# Tuning a minibinder against a Sphingobium response regulator receiver protein

The binder covers a hydrophobic helical face and neighbouring loops, edged with charged residues, on a response regulator receiver protein from Sphingobium.

Target sequence: MAQGADAEMGVNLAEAADVAQILIVEDEFLIRMLAADVATDQGYGVLEAGSSEEAVAILERDPNIGLVFTDIDMPGACDGLALAKFIKRSWPAIRVVITSGKVIPPDNDMPDDVVFLAKPYRPQELAHIFVEALG

Starting minibinder, 85 residues: MEDEVIRLLRRFIEINPSYYYLLAFYLDDPEDFERRFLRVAEAQREGMKLMDPKEDKRKYEKDKKVSDILEKIAEIIREERRRRQ

In silico complex, binder last:
């Protein structure tokens, strides 16, 4: 046993303090869980929401969310893009990634500093986006 | 002979076309998909052990249905992996 109690507490505290949370917003549970696995595999904390309403509730109570990944193809597709716009207004420091397989938002309707990922995407593409946004 | 995971994913797409993403993930890298899926199923199973059904019965039963689906898929994946060894 090389480490003492102080060393173990120091490492644990640093990991807890540095772990960024990713909020995955997707109504299809299998797709949501696989996206969450990509984030976990990269070492991030993960929160999941099945709707825009649930996502907002989580954002309001958890201050450690660094990135929101949201599907704009959810029922009420405007809700996903509207969610992205609301997040950028309300929490400007939170990075936002939107994904869609149907409609690519026009540049003039895209919120500033929002990343778009077309469907279908590879898990590696999603992982790269997470790392680039959060380090 | 058709891969059992592919057959299962095709049935999911028949129920909900949005699941074509799962088939796309699988076809891109079957071993990566299988590894990730097995991790997801294990995490769901472990999370179920921490739940108190009396605290929120509807959520427990919803999450249990998800867990049952994941375990069925995981079993097919494990059988498919054993066949390849």
């Amino acid at each position: 046993m090389a480490q003492g109690a102080d060393a173990e507490m120091g490492v644990n505290l640093a990991e807890a303090a540095d772990v960024a949370q990713i909020l995955i917003v997707e109504d299809e549970f299998l797709i949501r869980m696989l996206a969450a696995d990509v984030a976990t595999d990269q070492g991030y904390g993960v929160l999941e929401a099945g709707s825009s309403e649930e996502a907002v509730a989580i954002l309001e109570r958890d201050p450690n969310i660094g990135l929101v990944f949201t599907d704009i193809d959810m029922p009420g597709a405007c809700d996903g893009l509207a969610l992205a716009k609301f997040i950028k207004r309300s929490w400007p420091a939170i990075r936002v990634v939107i994904t869609s397989g149907k409609v690519i938002p026009p540049d003039n309707d895209m919120p500033d500093d929002v990343v778009f990922l077309a469907k279908p995407y590879r898990p590696q593409e999603l992982a790269h986006i997470f790392v680039e946004a959060l380090g | 002979m058709e891969d059992e995971v592919i057959r299962l994913l095709r049935r999911f797409i028949e129920i909900n076309p949005s699941y074509y993403y799962l088939l796309a993930f699988y076809l891109d890298d079957p071993e990566d998909f299988e590894r990730r899926f097995l991790r997801v199923a294990e995490a769901q199973r472990e999370g179920m052990k921490l739940m108190d059904p009396k605290e929120d019965k509807r959520k427990y039963e919803k999450d249990k249905k998800v867990s049952d689906i994941l375990e069925k898929i995981a079993e097919i994946i494990r059988e498919e992996r054993r066949r390849r060894q």

Target Phe29, Leu30, Ile31, Met33 and Leu34 form that face, flanked by acidic Glu28, Asp37 and Asp41 and the stretch from Lys119 to Pro123. All structures and binding effects here are model predictions, and experiments might show something different. Each step is compared with the parent sequence, the best design so far. Substitutions always refer to the binder.

## 1. Ala24Ile/Asp28Glu/Arg36Val

Ala24Ile/Asp28Glu/Arg36Val gives a large predicted loss. In the parent, Ala24 rests on target Pro120, Asp28 pairs with target Arg122, and Arg36 forms salt bridges with target Asp37 and Asp41. Valine cannot replace those bridges, a plausible cost, but the variant has no reliable bound structure to inspect.

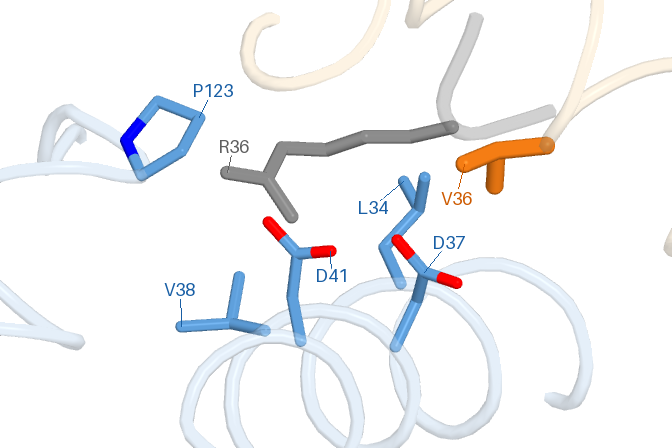
Arg36Val near target Asp37 and Asp41, with the old side chain gray, the new one orange and target residues blue. Dashes in these pictures mark polar contacts in a single prediction; the text counts only contacts that most of the models share.

## 2. Leu22Tyr/Asp28Gln/Phe37Leu

Predicted affinity is lower with Leu22Tyr/Asp28Gln/Phe37Leu. Binder Tyr22 adds a hydrogen bond to the backbone of target Leu30, but Leu37 loses the phenylalanine's packing on that residue. Binder Gln28 still touches target Arg122, without a salt bridge. These losses may outweigh the new bond.

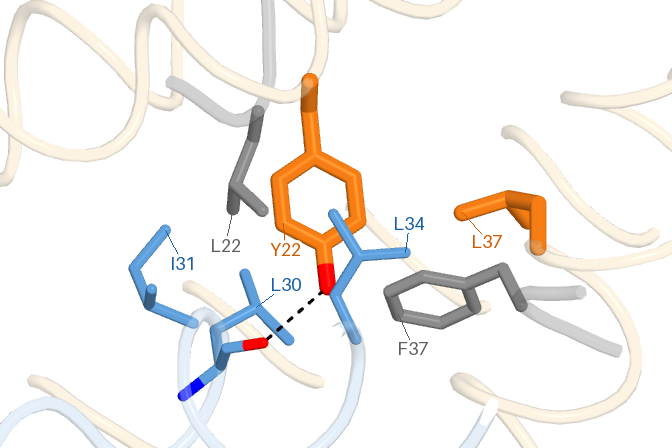
Leu22Tyr and Phe37Leu beside target Leu30, Ile31 and Leu34.

## 3. Ser18Phe/Arg35Pro

Ser18Phe/Arg35Pro comes out far behind in the prediction. Binder Ser18 only grazes target Ile31, and Arg35 makes no lasting contact, so the old contacts explain little. The variant cannot be placed confidently. Proline may disrupt helix 3, or phenylalanine may crowd the interface.

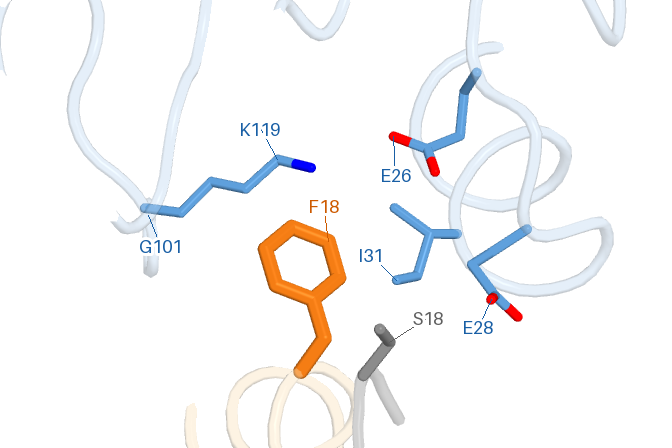
Ser18Phe near target Glu28, Ile31 and Lys119.

## 4. Phe25Met/Asp28Ala/Arg36Gly

A large predicted loss follows Phe25Met/Asp28Ala/Arg36Gly, and the binding geometry becomes uncertain. The binder gives up an aromatic ring lying against target Leu34, Tyr121 and Pro123, along with the charges at positions 28 and 36. Any of these could contribute.

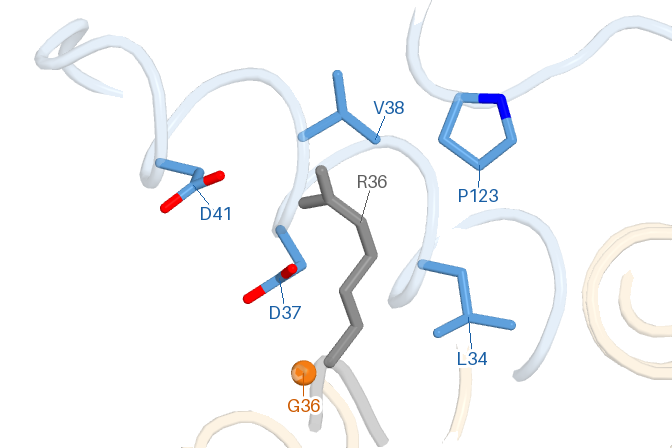
Arg36Gly, overlaid on the parent's pose, near target Asp37 and Asp41.

## 5. Asp28Ser/Phe33Trp

Asp28Ser/Phe33Trp lowers predicted affinity. Both new residues hydrogen-bond to the backbone of target Tyr121, and the tryptophan covers target Leu34, Val38 and Pro123. However, the salt bridge to target Arg122 disappears, and binder Phe25 leaves target Leu34 and Pro123. The larger ring may be competing for an occupied surface.

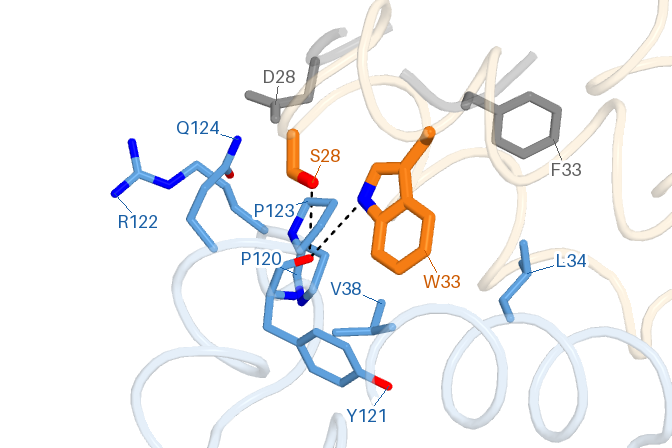
Phe33Trp and Asp28Ser with target Leu34, Tyr121, Arg122 and Pro123.

## 6. Arg35Ser/Arg36Leu/Val40Ala

With Arg35Ser/Arg36Leu/Val40Ala, predicted affinity is far lower, and no dependable pose emerges. Leucine cannot balance the acids facing binder position 36, while alanine offers less surface where binder Val40 meets target Met33 and Asp37. Both could loosen the hold of helix 3.

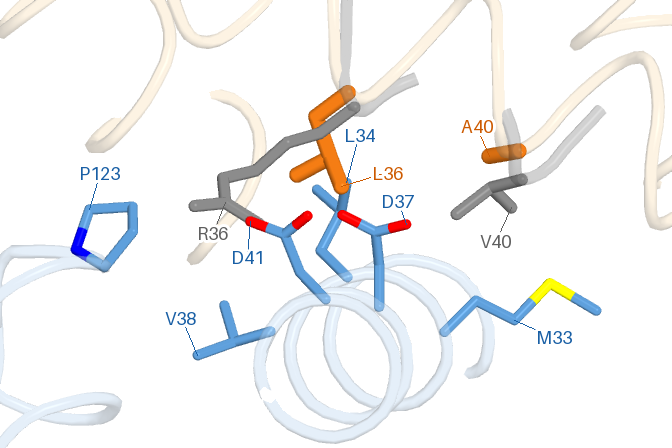
Arg36Leu and Val40Ala, overlaid on the parent's pose, near target Met33, Asp37 and Asp41.

## 7. Asp28Gly/Arg36Tyr/Leu70Ala

Asp28Gly/Arg36Tyr/Leu70Ala brings a large predicted loss. It shortens a helix 4 side chain touching target Met33 and removes charged partners of target Arg122, Asp37 and Asp41. Lost charge pairing is a reasonable suspect, although the complex is too uncertain to confirm it.

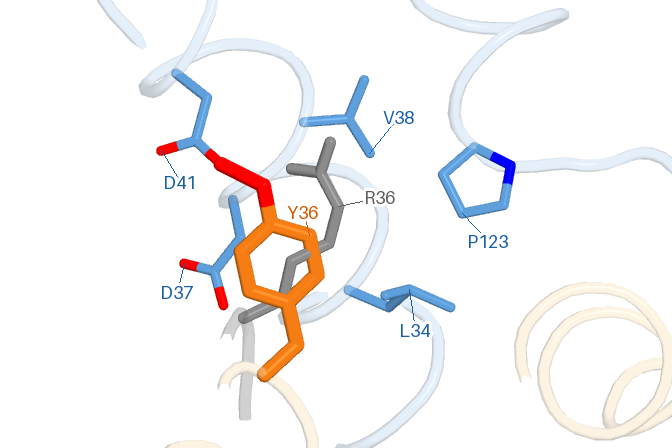
Arg36Tyr beside target Asp37, Val38 and Asp41.

## 8. Tyr20Arg/Tyr21Ile

Tyr20Arg/Tyr21Ile gives a predicted gain, and both substitutions enter the parent sequence. On helix 2, Arg20 touches target Pro120 more lightly than tyrosine does. Binder Ile21 keeps target Ile31 and Pro120 and trades Lys119 for Tyr121, while binder Phe25 gains target Val38 and Arg122. Replacing the bulky rings may let the helix settle more closely.

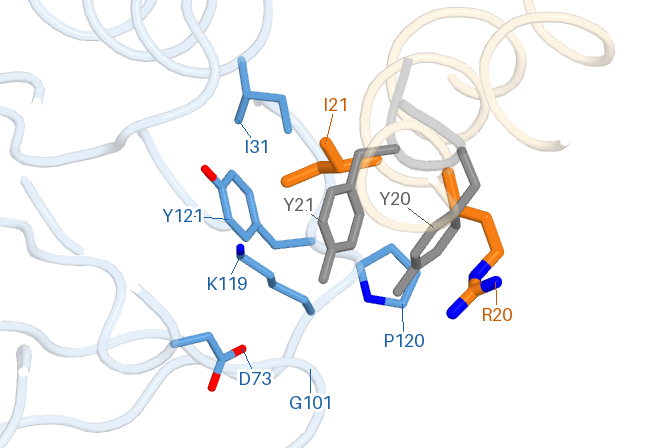
Tyr21Ile and Tyr20Arg near target Ile31, Pro120 and Tyr121.

## 9. Ile21Met/Arg36Glu/Leu70Ser

The prediction puts Ile21Met/Arg36Glu/Leu70Ser far behind. Binder Met21 exchanges target Pro120 for Lys119, and binder Ser70 loses target Met33. The likeliest cost is binder Glu36, which replaces salt bridges with a negative charge beside target Asp37.

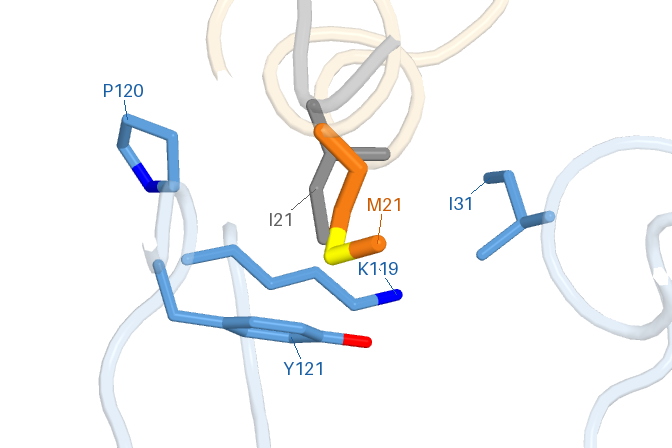
Ile21Met among target Ile31, Lys119, Pro120 and Tyr121.

## 10. Gln44Phe/Lys62His/Leu70Ala

Predicted affinity is higher with Gln44Phe/Lys62His/Leu70Ala, and all three carry forward. Binder Phe44 lies against target Phe29 and Leu30, and binder His62 hydrogen-bonds to target Glu28, where lysine has no stable contact. Binder Ser18 also gains a hydrogen bond to target Lys119. Together these may outweigh position 70's lost packing on target Met33.

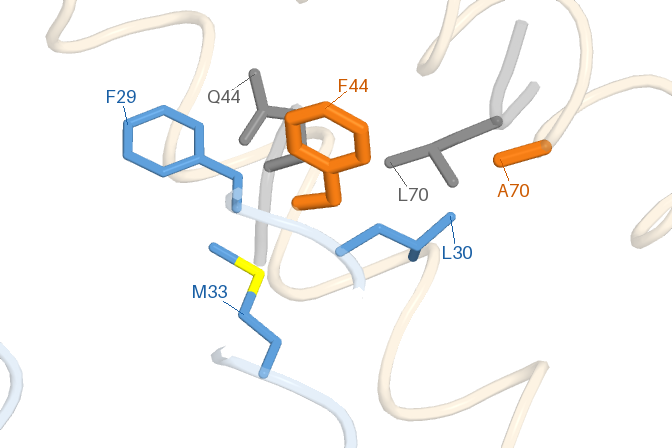
Gln44Phe and Leu70Ala near target Phe29, Leu30 and Met33, with the old binder overlaid on the new pose.

## 11. Ala24Ser/Phe25Glu/Arg39Met

Ala24Ser/Phe25Glu/Arg39Met sharply lowers predicted affinity. Of the broad patch under binder Phe25, glutamate retains only target Pro123, and its charge probably suits that largely nonpolar site poorly. Binder Met39 touches target Asp37 but cannot keep arginine's salt bridge.

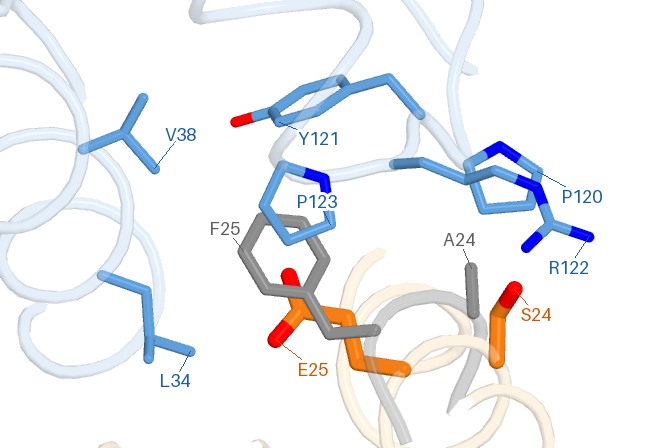
Phe25Glu and Ala24Ser with target Leu34, Val38, Pro120 and Pro123.

## 12. Phe12Leu/Phe44Gln

Phe12Leu/Phe44Gln comes out ahead in the prediction and becomes the parent sequence. Binder Leu12 only brushes target Leu30, while the restored Gln44 keeps contact with target Phe29 and Leu30. Binder Ala43 and Ala70 now reach those same residues, respectively. Less bulk may allow a closer fit, though neither substitution is tested alone.

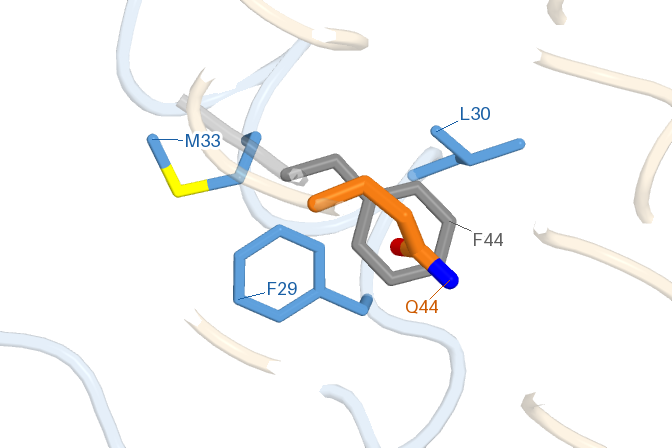
Phe44Gln beside target Phe29, Leu30 and Met33.

## 13. Tyr19Lys/Phe25Trp/Asp28Phe

Tyr19Lys/Phe25Trp/Asp28Phe produces a large predicted loss. Binder Lys19 gains a salt bridge to target Glu28, but binder Phe28 forfeits the one to target Arg122. Despite its size, binder Trp25 loses target Val38, Tyr121 and Arg122, suggesting a poorer fit than phenylalanine.

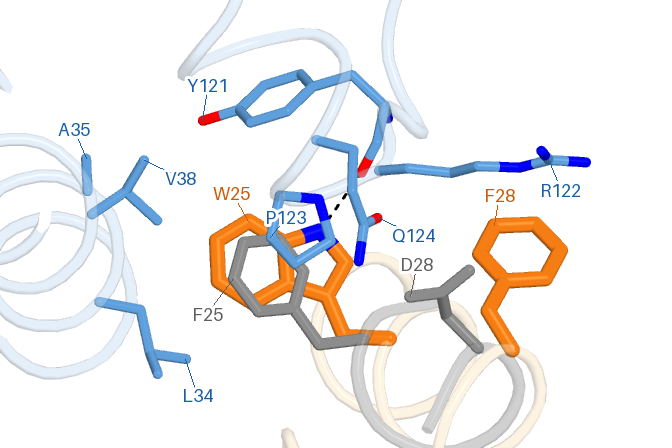
Phe25Trp and Asp28Phe near target Leu34, Arg122 and Pro123.

## 14. Tyr19Gln/Phe25Lys

Predicted affinity falls steeply with Tyr19Gln/Phe25Lys. Binder Gln19 preserves the hydrogen bond to target Glu28 but leaves Leu30 and Ile31. Binder Lys25 merely skims target Tyr121 to Pro123. Taken with step 11, this suggests that neither charge suits position 25.

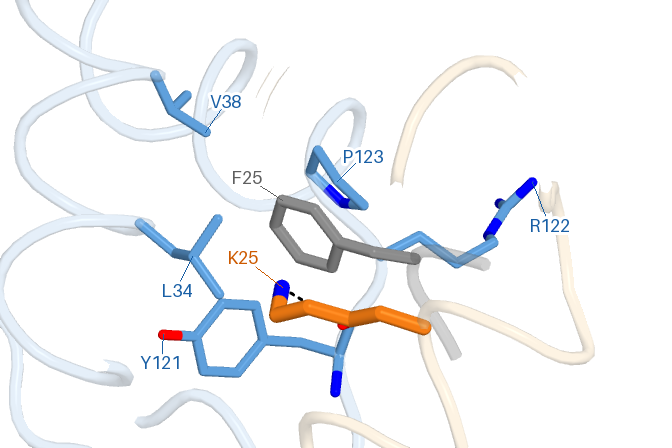
Phe25Lys with target Leu34, Val38 and Tyr121 to Pro123.

## 15. Phe25Trp/Asp28His

Phe25Trp/Asp28His falls behind in the prediction. Binder Trp25 again holds only target Leu34 and Pro123. Binder His28 keeps the hydrogen bond to target Gln124 but loses the Arg122 salt bridge. That retained bond, or keeping binder Tyr19, may explain why the loss is smaller than in step 13.

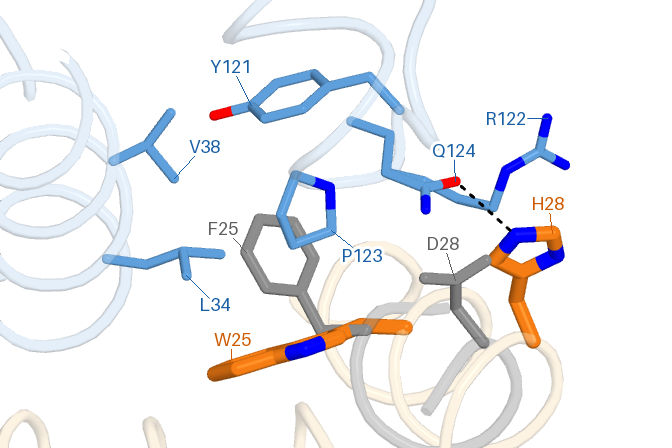
Phe25Trp and Asp28His near target Leu34, Arg122, Pro123 and Gln124.

## 16. Asn16Arg/Asp28Tyr/Arg36Glu

Asn16Arg/Asp28Tyr/Arg36Glu yields a predicted loss. Binder Glu36 faces like charges at target Asp37 and Asp41, and binder Tyr28 loses the pairing with target Arg122. From a binder loop, Arg16 forms salt bridges with target Asp27, Glu28 and Asp71, which may partly compensate despite the nearby positive charge of target Lys119.

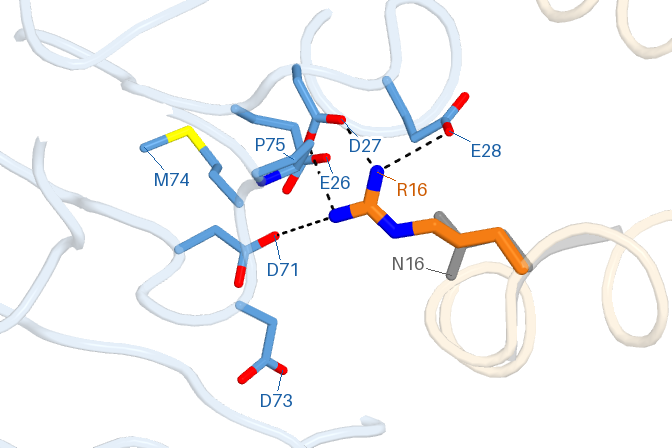
Asn16Arg near target Asp27, Glu28 and Asp71.

## 17. Tyr19Gly/Gln44Ser

Tyr19Gly/Gln44Ser leaves predicted affinity about unchanged, so the parent sequence stays. Glycine gives up the hydrogen bond to target Glu28 and packing on Leu30, while serine retains only target Phe29. New contacts, from binder Ile21 to target Ile31 and binder Asp63 to target Phe29, may offset this.

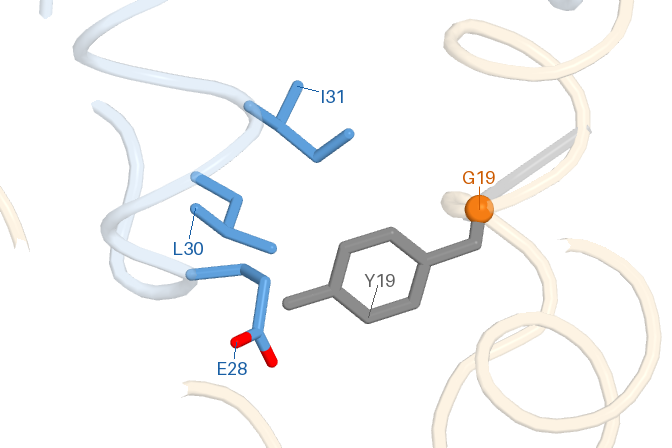
Tyr19Gly beside target Glu28, Leu30 and Ile31.

## 18. Leu12Ile/Tyr19Ser

With Leu12Ile/Tyr19Ser, predicted affinity is lower. Binder Ile12 grazes target Leu30 much as leucine does, and binder Ser19 loses the hydrogen bond to target Glu28 and most of tyrosine's packing. Since step 17 tolerates removing that ring, these contacts do not fully explain the loss.

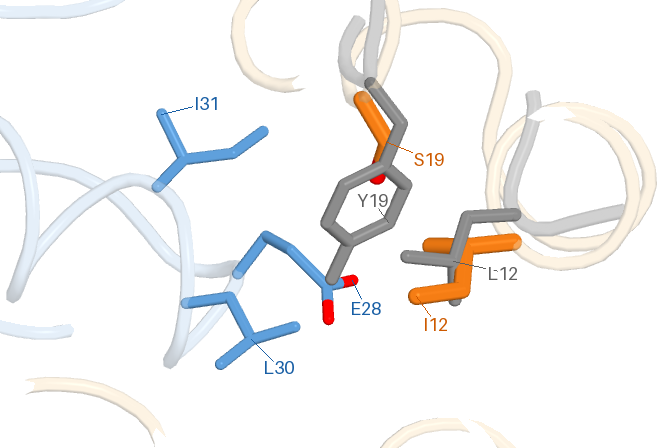
Tyr19Ser and Leu12Ile near target Glu28, Leu30 and Ile31.

## What the target wants from a binder

The best design is that of step 12, far ahead of the start in the prediction. It carries Phe12Leu/Tyr20Arg/Tyr21Ile/Lys62His/Leu70Ala.

Final sequence: MEDEVIRLLRRLIEINPSYRILLAFYLDDPEDFERRFLRVAEAQREGMKLMDPKEDKRKYEHDKKVSDIAEKIAEIIREERRRRQ

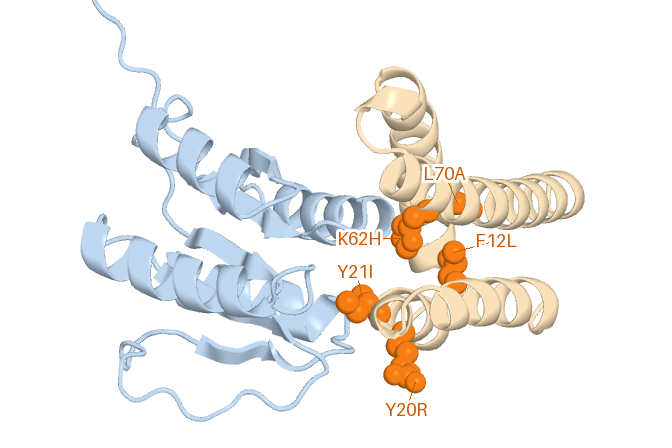
The final complex, with the target pale blue, the binder pale orange and side chains that differ from the start as orange spheres.

The predictions favor a hydrophobic centre on helix 2: Phe25 against target Leu34, Val38 and Tyr121 to Pro123, and a compact Ile21 against the target loop around Pro120. Binder Val40 extends this packing over target Leu30, Met33 and Leu34. Near target Phe29 and Leu30, the binder combination of Leu12, Gln44 and Ala70 suggests that aromatic bulk is unnecessary at those positions.

At the rim, they favor complementary polar groups: binder Arg36 and Arg39 facing the acidic patch at target Asp37 and Asp41, binder Asp28 facing target Arg122, and hydrogen bonds from binder Asn16 and His62 to target Glu28. Binder Tyr19 also bonds there but appears replaceable in some combinations.

The changes to avoid, as far as these combined substitutions can show, are a charge or tryptophan at binder position 25, removal of Asp28 or Arg36, and probably proline within helix 3.